# Side-chain swaps in a nanobody against general stress protein 26

Target, general stress protein 26 from Alphaproteobacteria (possibly one domain of it): MTLYGNLSQEEAVDKVWELVDAIGVCMLVTWDGERQRSRPVAARPNRERHAIYFLTDEASAKKDQIHRFPLVSLNFADHHGNNYLAVSGRADVSDDRVMIREIFSVNDRAWWASPEDPAIRLITFQPEEAEIWGGLGRLRAVVALLRAAISGANPRLGDSRKVSGL

Starting nanobody, numbered sequentially rather than by an antibody scheme: QVQLQESGGGLVQPGGSLRLSCAASGSISSIILMGWYRQPPGKQREWVATIFSVGLTWYADSVKGRFAISRDNAKNTVYLQMNDLKPEDTAVYYCNAWMKNAMSWGQGTQVTVSS

The two are predicted to dock like this:
């Protein structure tokens, strides 16, 4: 059983990155100017770069949606139902071939024959805020993922009664 | 490894209904989500619906309110109930399953909506 109500800010941030990596798949939600659009995507976190990477196609509608409306969300649930995670932040789309080759895997061959396909684009998502639920949704934490000032005087985040650190 | 077997496709008139089934076997405890994609004639495969192993459901806008995805845990089977079918729903429907570092696909089942 995972209890989120007693996490410090730093522990909560650690848990967000841990859950993204452990679950590995999510729904990406974008805005097209009229409605939210969703689809499953494979998440590739890189905490050192403060990023989560995804692959997409040049012709994909989500490329244009992200260009126009970069604020997006990611929604994760683990297979046991013990942890749910929502992450919001900003995404950018690029053709960074180095990163595309680095993250391209055998599963991507369902969409592209090789990492060299010129239609492949990289989505770089930078997390800003998250919510974690545990205990089948009964325990909750809201986590700021923006760069935080390190002062030593900041109070720990407690249970769902209070959000701090912004 | 996860193996997937679709069934339930066929020919139906506009406004009709079909239910697709996808039976999963193998290492099924590792599945995070399952879903349906479709490939219309001459077009790329497109996402239709997703169900997380915990039961959360998501739909493409083109099928919201007409299609319902569900799961029978005892049979390790995911269903797609398709109501109010339209000619543009004509496609090969593929089941898939996503694990952390892997995915599996079924062979596909043809759905044809024709008057």
């Amino acid at each position: 059983m995972t209890l989120y109500g007693n996490l410090s800010q730093e522990e909560a941030v650690d848990k967000v990155w841990e859950l993204v990596d452990a679950i590995g798949v999510c729904m990406l939600v974008t805005w097209d100017g009229e409605r939210q659009r969703s689809r499953p995507v494979a998440a590739r976190p890189n905490r050192e770069r403060h990023a989560i990477y995804f692959l997409t196609d040049e012709a994909s509608a989500k490329k244009d949606q992200i260009h126009r409306f970069p604020l997006v969300s990611l929604n994760f649930a683990d297979h046991h139902g013990n942890n749910y995670l929502a992450v919001s932040g900003r995404a950018d789309v690029s053709d960074d071939r180095v990163m595309i080759r680095e993250i391209f895997s055998v599963n991507d061959r369902a969409w592209w024959a090789s990492p060299e396909d010129p239609a492949i684009r990289l989505i770089t998502f930078q997390p800003e805020e998250a919510e974690i639920w545990g205990g089948l949704g009964r325990l909750r934490a809201v986590v700021a993922l923006l760069r935080a000032a390190i002062s030593g005087a900041n109070p720990r985040l407690g249970d769902s009664r209070k959000v701090s650190g912004l | 490894q996860v193996q997937l077997q679709e069934s339930g496709g066929g020919l139906v008139q506009p406004g009709g209904s079909l239910r697709l089934s996808c039976a999963a076997s193998g290492s099924i405890s590792s599945i995070i989500l399952m879903g349906w994609y479709r490939q219309p004639p001459g077009k790329q495969r497109e996402w239709v619906a997703t169900i997380f192993s915990v039961g959360l459901t998501w739909y493409a806008d083109s099928v919201k309110g007409r299609f319902a995805i569900s799961r029978d845990n005892a049979k390790n089977t995911v269903y797609l109930q398709m109501n109010d079918l339209k000619p543009e729903d004509t496609a090969v429907y593929y089941c898939n399953a996503w694990m952390k570092n892997a995915m599996s696909w079924g062979q596909g089942t043809q759905v044809t909506v024709s008057s």

All structures and effects on binding described here were predicted by computation, not measured.

## S29G

What S29G produced was unaltered predicted binding, so the starting design remained the reference. Ser29, in the binder's CDR1, had formed a backbone hydrogen bond to His79 in a target loop, whereas glycine only grazed that residue. Neither the serine side chain nor this bond seemed essential.

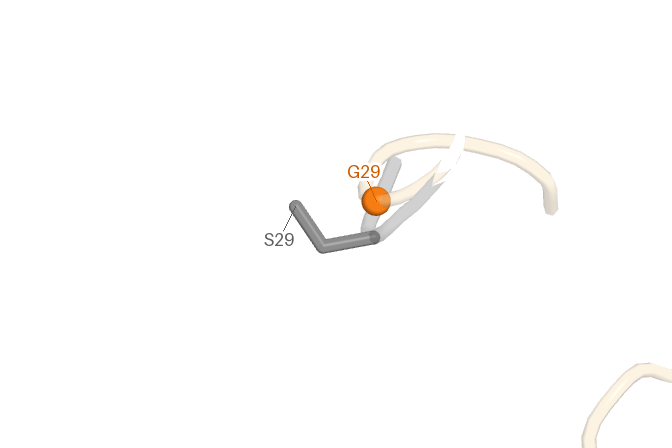
S29G, with the old side chain gray and the new one orange; target residues, blue in these close-ups, are too distant to appear here. The close-ups each come from a single predicted structure, whose polar contacts are dashed; the discussion ignores those that don't recur across predictions.

## W98L

The W98L mutant was expected to bind far less tightly than the reference and was dropped. Trp98, in CDR3, had lain against the target's Val25, Pro40, Val41 and Ala42, a nonpolar patch on its strands. With leucine, no reliable complex emerged. Leucine is also hydrophobic, but probably too small to cover the surface spanned by tryptophan's flat double ring.

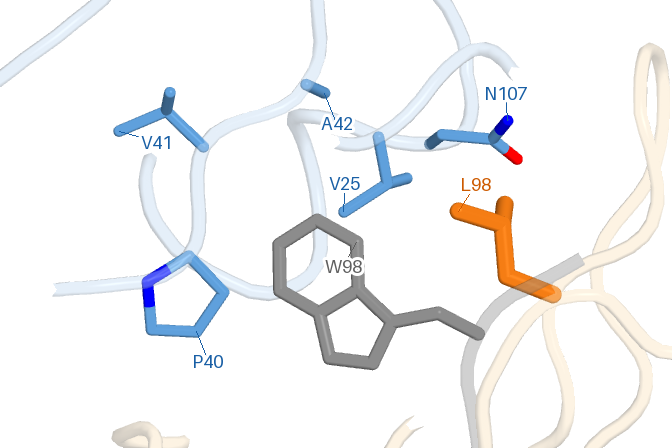
W98L beside the target's Val25, Pro40, Val41, Ala42 and Asn107.

## L33M

The predicted verdict on L33M was a gain, and this mutant became the reference. Leu33, in CDR1, had rested on the target's Val25. Methionine kept that contact and also reached Pro40. Its longer, unbranched side chain may have settled further into the nonpolar patch that Trp98 also used.

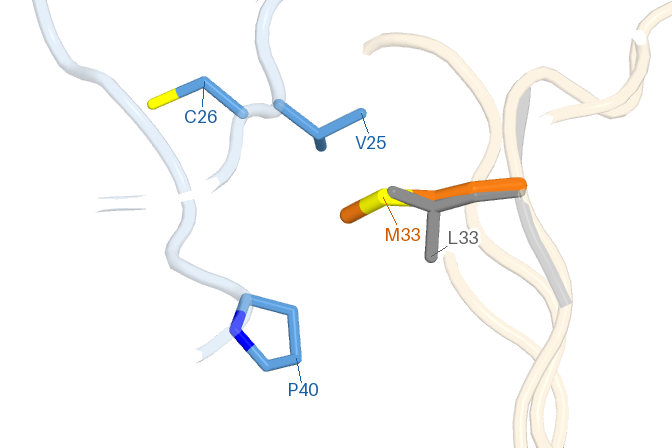
L33M with the target's Val25, Cys26 and Pro40.

## W98Q

W98Q came out of the modelling as a far looser binder and was set aside. In the reference, Trp98 touched the target's Val25 and Ala42, but the glutamine mutant could not be placed with confidence. A polar amide is a poor partner for these side chains. Together with the leucine result, this suggested that the site needed a broad hydrophobic surface.

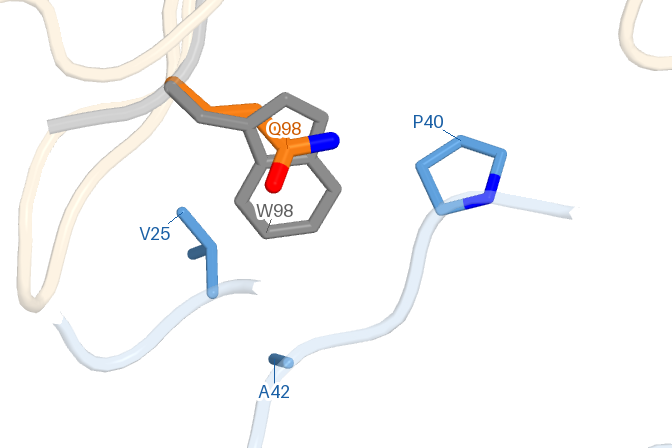
W98Q near the target's Val25, Pro40 and Ala42.

## V54L

V54L produced much weaker predicted binding, leaving the reference unchanged. Val54, in CDR2, had sat against the target's Gly81 and Tyr84, where a loop leads into a strand. Leucine left the binding arrangement uncertain. Packing against a glycine means approaching the backbone closely, so there may have been no room for an extra carbon.

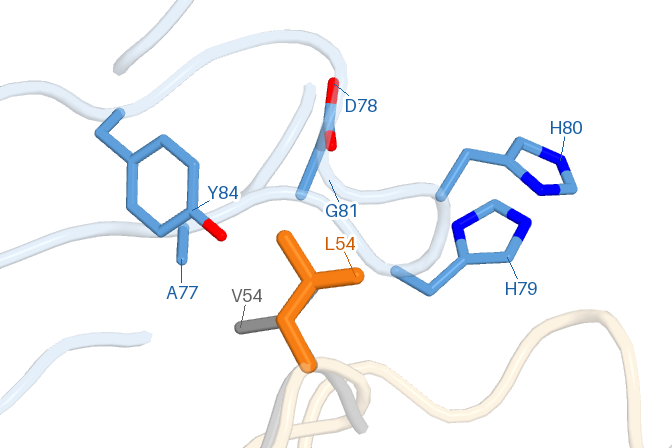
V54L alongside the target's Ala77 to Gly81 and Tyr84.

## F52L

With F52L, the binder was expected to hold the target far less tightly, and the swap was discarded. Phe52, in CDR2, had covered Met27 and Ala77 on the target's strands, while the leucine mutant had no dependable fit. Aromatic rings pack well against methionine, and leucine probably could not replace that flat face.

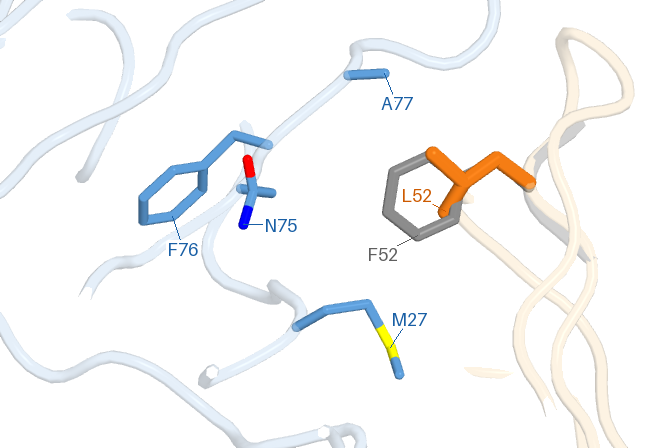
F52L with the target's Met27, Asn75, Phe76 and Ala77.

## V54T

For V54T, the computed verdict was a large loss, so valine stayed. No convincing complex formed to show what became of its contacts with the target's Gly81 and Tyr84. Threonine has nearly valine's shape, with a hydroxyl replacing one methyl, so added bulk could not be the explanation. The hydroxyl may have been pressed into a tight spot without a hydrogen-bond partner.

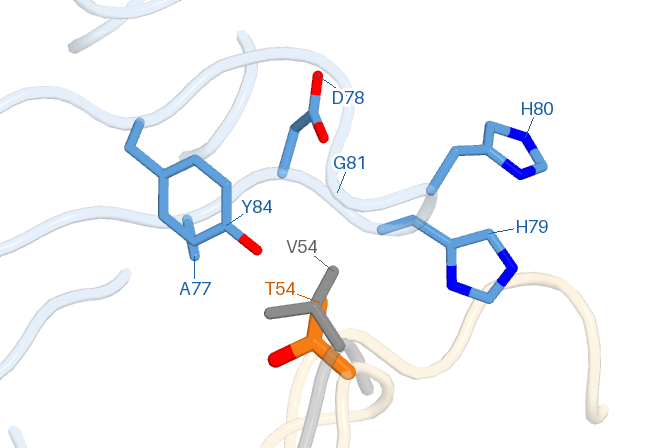
V54T next to the target's Ala77 to Gly81 and Tyr84.

## V54A

V54A emerged with tighter predicted binding and became the reference, joining L33M. Alanine gave up valine's contact with the target's Gly81 but kept Tyr84. Elsewhere, the binder's Ile31 gained a backbone hydrogen bond to His79, its Trp58 picked up Val29, and its Lys100 shifted its packing from Ala22 to Ile23.

A cramped site that disfavored polar groups would account for all the swaps at position 54. Trimming the side chain to a methyl may have let the surrounding loops seat better.

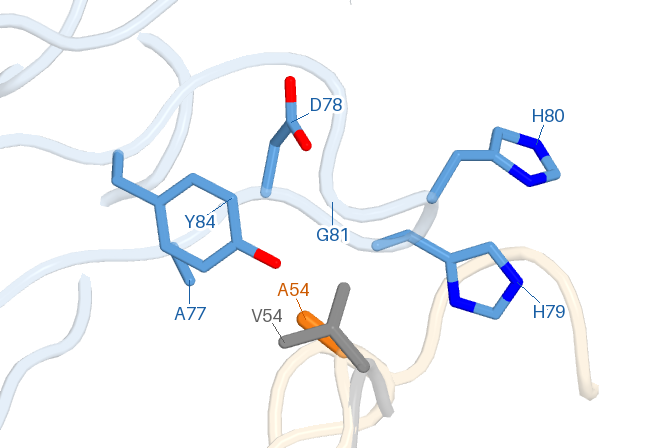
V54A with the target's Ala77 to Gly81 and Tyr84.

## F52V

What F52V produced was far weaker predicted binding, and it was not kept. The binder's Phe52 by now contacted the target's Phe76 as well as Met27 and Ala77. Valine, like leucine before it, yielded no trustworthy complex. Both are smaller and nonaromatic, which suggested that the ring's size and shape mattered beyond its hydrophobicity.

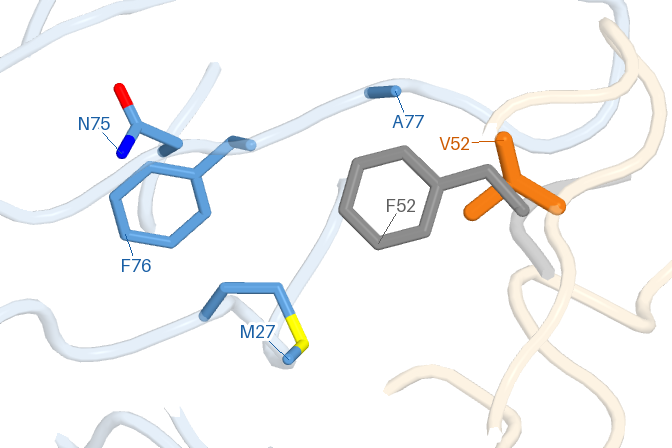
F52V near the target's Met27, Asn75, Phe76 and Ala77.

## W58S

The W58S mutant was expected to bind much less tightly than the reference and was dropped. Trp58, in CDR2, had stretched across the target's Met27, Val29, Ser38 and Asn75. With serine, the binder's position was unresolved. So small and polar a side chain would presumably have uncovered much of this strand surface, including part of the methionine shared with Phe52.

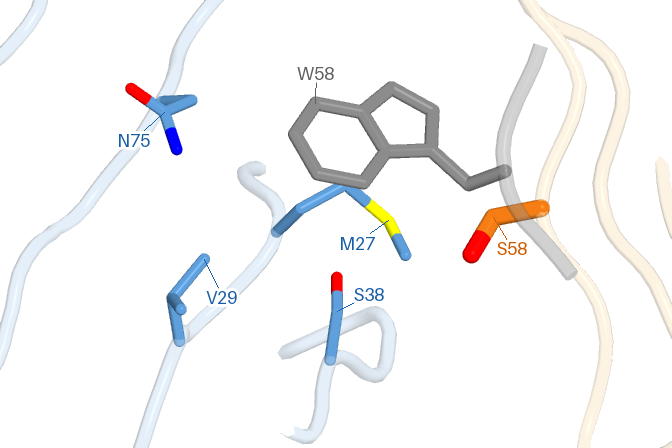
W58S with the target's Met27, Val29, Ser38 and Asn75.

## S53K

The predicted verdict on S53K was a large loss, and the reference stood. Ser53, in CDR2, had touched the target's His79, and lysine still did. The losses appeared elsewhere: the binder's Ile32 parted from Ile23, its Met33 from Cys26, and its Ala54 from Tyr84. Fitting a long, charged side chain beside His79 may have nudged both CDR1 and CDR2 out of place.

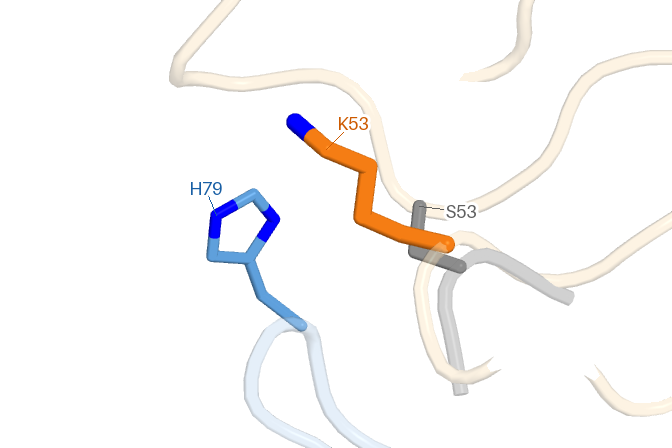
S53K beside the target's His79.

## S29D

S29D was modelled as a tighter binder and became the reference, adding to L33M/V54A. Aspartate kept the backbone hydrogen bond that the binder's Ser29 had made to the target's His79. Meanwhile, the binder's Trp58 lost contact with Val29 and Ser38, and its Lys100 with Ile23.

These contacts did not explain the gain. A negative charge near a histidine can be favorable, but no salt bridge appeared, so that reading remained speculative.

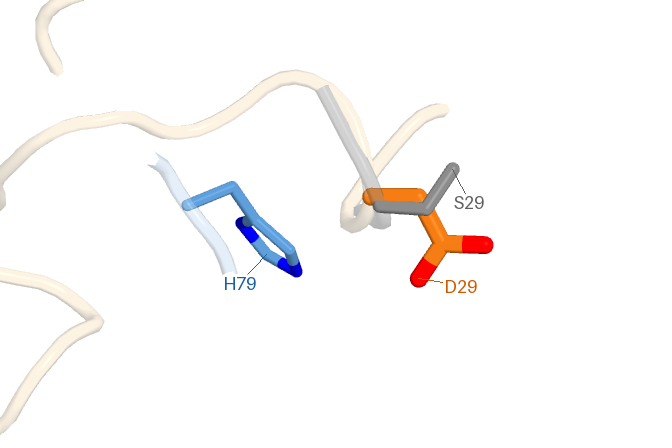
S29D next to the target's His79.

## M34T

M34T left predicted binding essentially unaltered and was not carried forward. Neither methionine nor threonine at this CDR1 position touched the target consistently. The binder's nearby Ile32 gained a contact with the target's Asp78, without evident benefit. Residue 34 usually points into a nanobody's own core, which could explain its small influence on the interface.

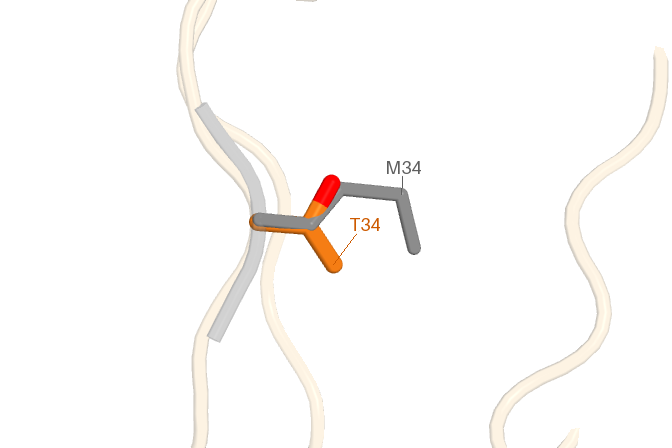
M34T, with no target residue close enough to be drawn.

## K100H

The K100H mutant was expected to bind far less tightly, so lysine was retained. Lys100, in CDR3, had formed a salt bridge with Asp21 on a target helix and a hydrogen bond to that residue's backbone. Histidine gave no well-defined complex. Being shorter and mostly uncharged at neutral pH, it probably could not reproduce this pairing.

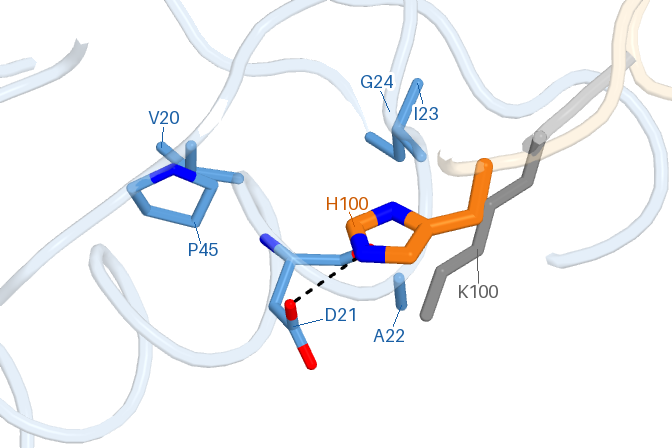
K100H near the target's Val20 to Gly24 and Pro45.

## M33V

For M33V, the computed verdict was a large loss, and Met33 stayed. This CDR1 methionine had reached the target's Val25, Cys26 and Pro40, whereas the valine mutant found no reliable placement. Methionine had now ranked above leucine, and far above the still shorter valine. Reach and flexibility seemed to be what the position rewarded.

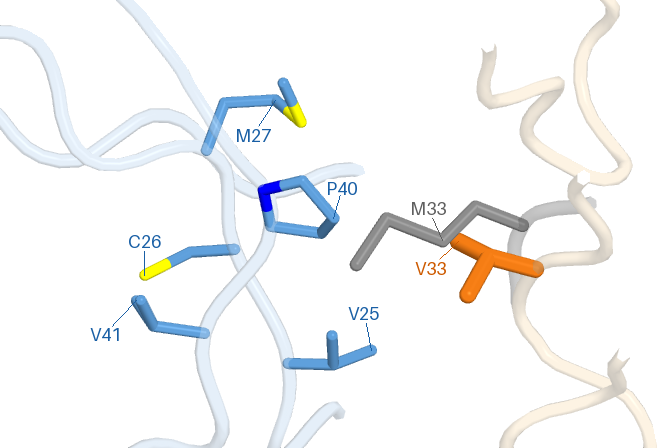
M33V with the target's Val25, Cys26, Met27, Pro40 and Val41.

## I28V

I28V came out on par with the reference in predicted binding and was not adopted. Both isoleucine and valine at this CDR1 position only brushed the target's His79. The binder's Lys100 regained its contact with Ala22, to no clear effect. Removing one carbon at the fringe of the interface apparently cost little.

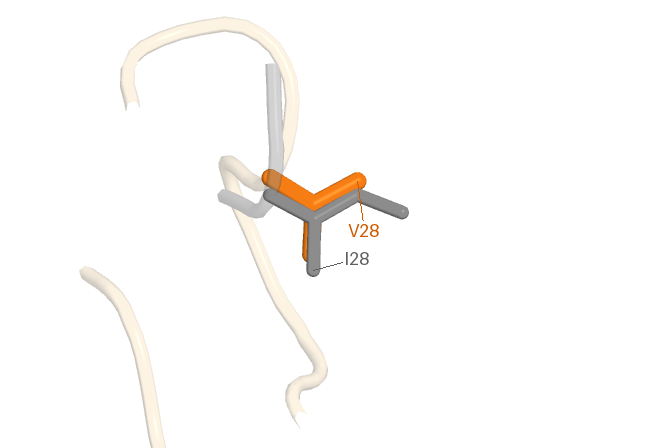
I28V, with no target residue near enough to appear.

## K100F

K100F produced far weaker predicted binding and was discarded. Phenylalanine could offer neither the salt bridge nor the hydrogen bond that the binder's Lys100 made with the target's Asp21, and no credible complex emerged. As with histidine, a ring seemed a poor substitute for a long side chain ending in a positive charge.

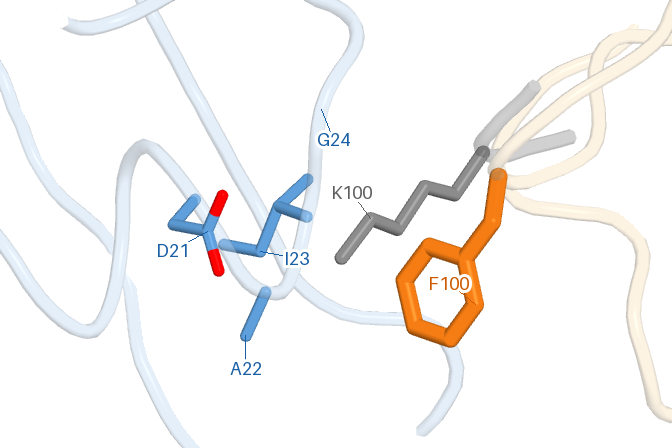
K100F beside the target's Asp21, Ala22, Ile23 and Gly24.

## The final design

The best design carried S29D/L33M/V54A. It was predicted to bind far better than the starting nanobody, with a confidently modelled interface.

Final sequence: QVQLQESGGGLVQPGGSLRLSCAASGSIDSIIMMGWYRQPPGKQREWVATIFSAGLTWYADSVKGRFAISRDNAKNTVYLQMNDLKPEDTAVYYCNAWMKNAMSWGQGTQVTVSS

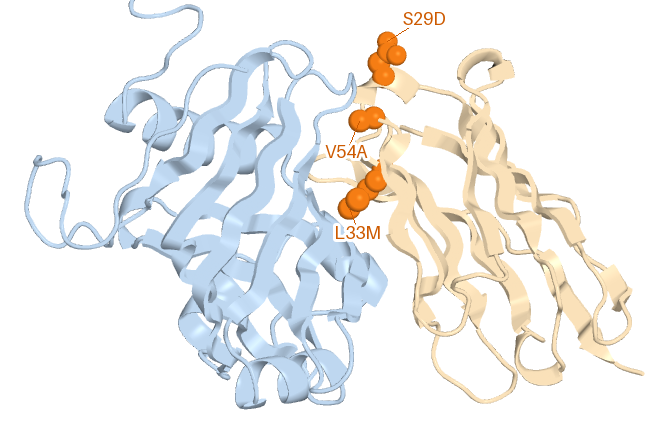
The whole final complex, with the target pale blue, the binder pale orange and the side chains that differ from the start as orange spheres.

## What this target wants from a binder

The predictions favored broad hydrophobic cover of the target's strands. The binder's Trp98 and the long, flexible Met33 shared the patch around Val25 and Pro40, while its Phe52 and Trp58 converged on Met27. Every smaller replacement for those aromatic residues was heavily penalized, as was valine at 33.

Near the target's loop from Asp78 to Gly81, the predictions favored small CDR2 side chains: serine over lysine at 53, and a small nonpolar alanine at 54, where leucine and threonine were ones to avoid. At the target's Asp21, they favored the reach and positive charge of Lys100 over either ring tried. Aspartate was preferred at binder position 29 for unclear reasons, while positions 28 and 34 tolerated the swaps made there.

Other contacts in the final model were never tested by a swap. These included the binder's Trp47 across Met27 and Ser38 to Pro40, its Asp61 in salt bridges with Arg35 and Arg37, and its Tyr37, Met103 and Trp105 against Trp111. Where swaps were tried, the predictions favored keeping the aromatic residues and the lysine, with a longer reach at 33 and less bulk at 54.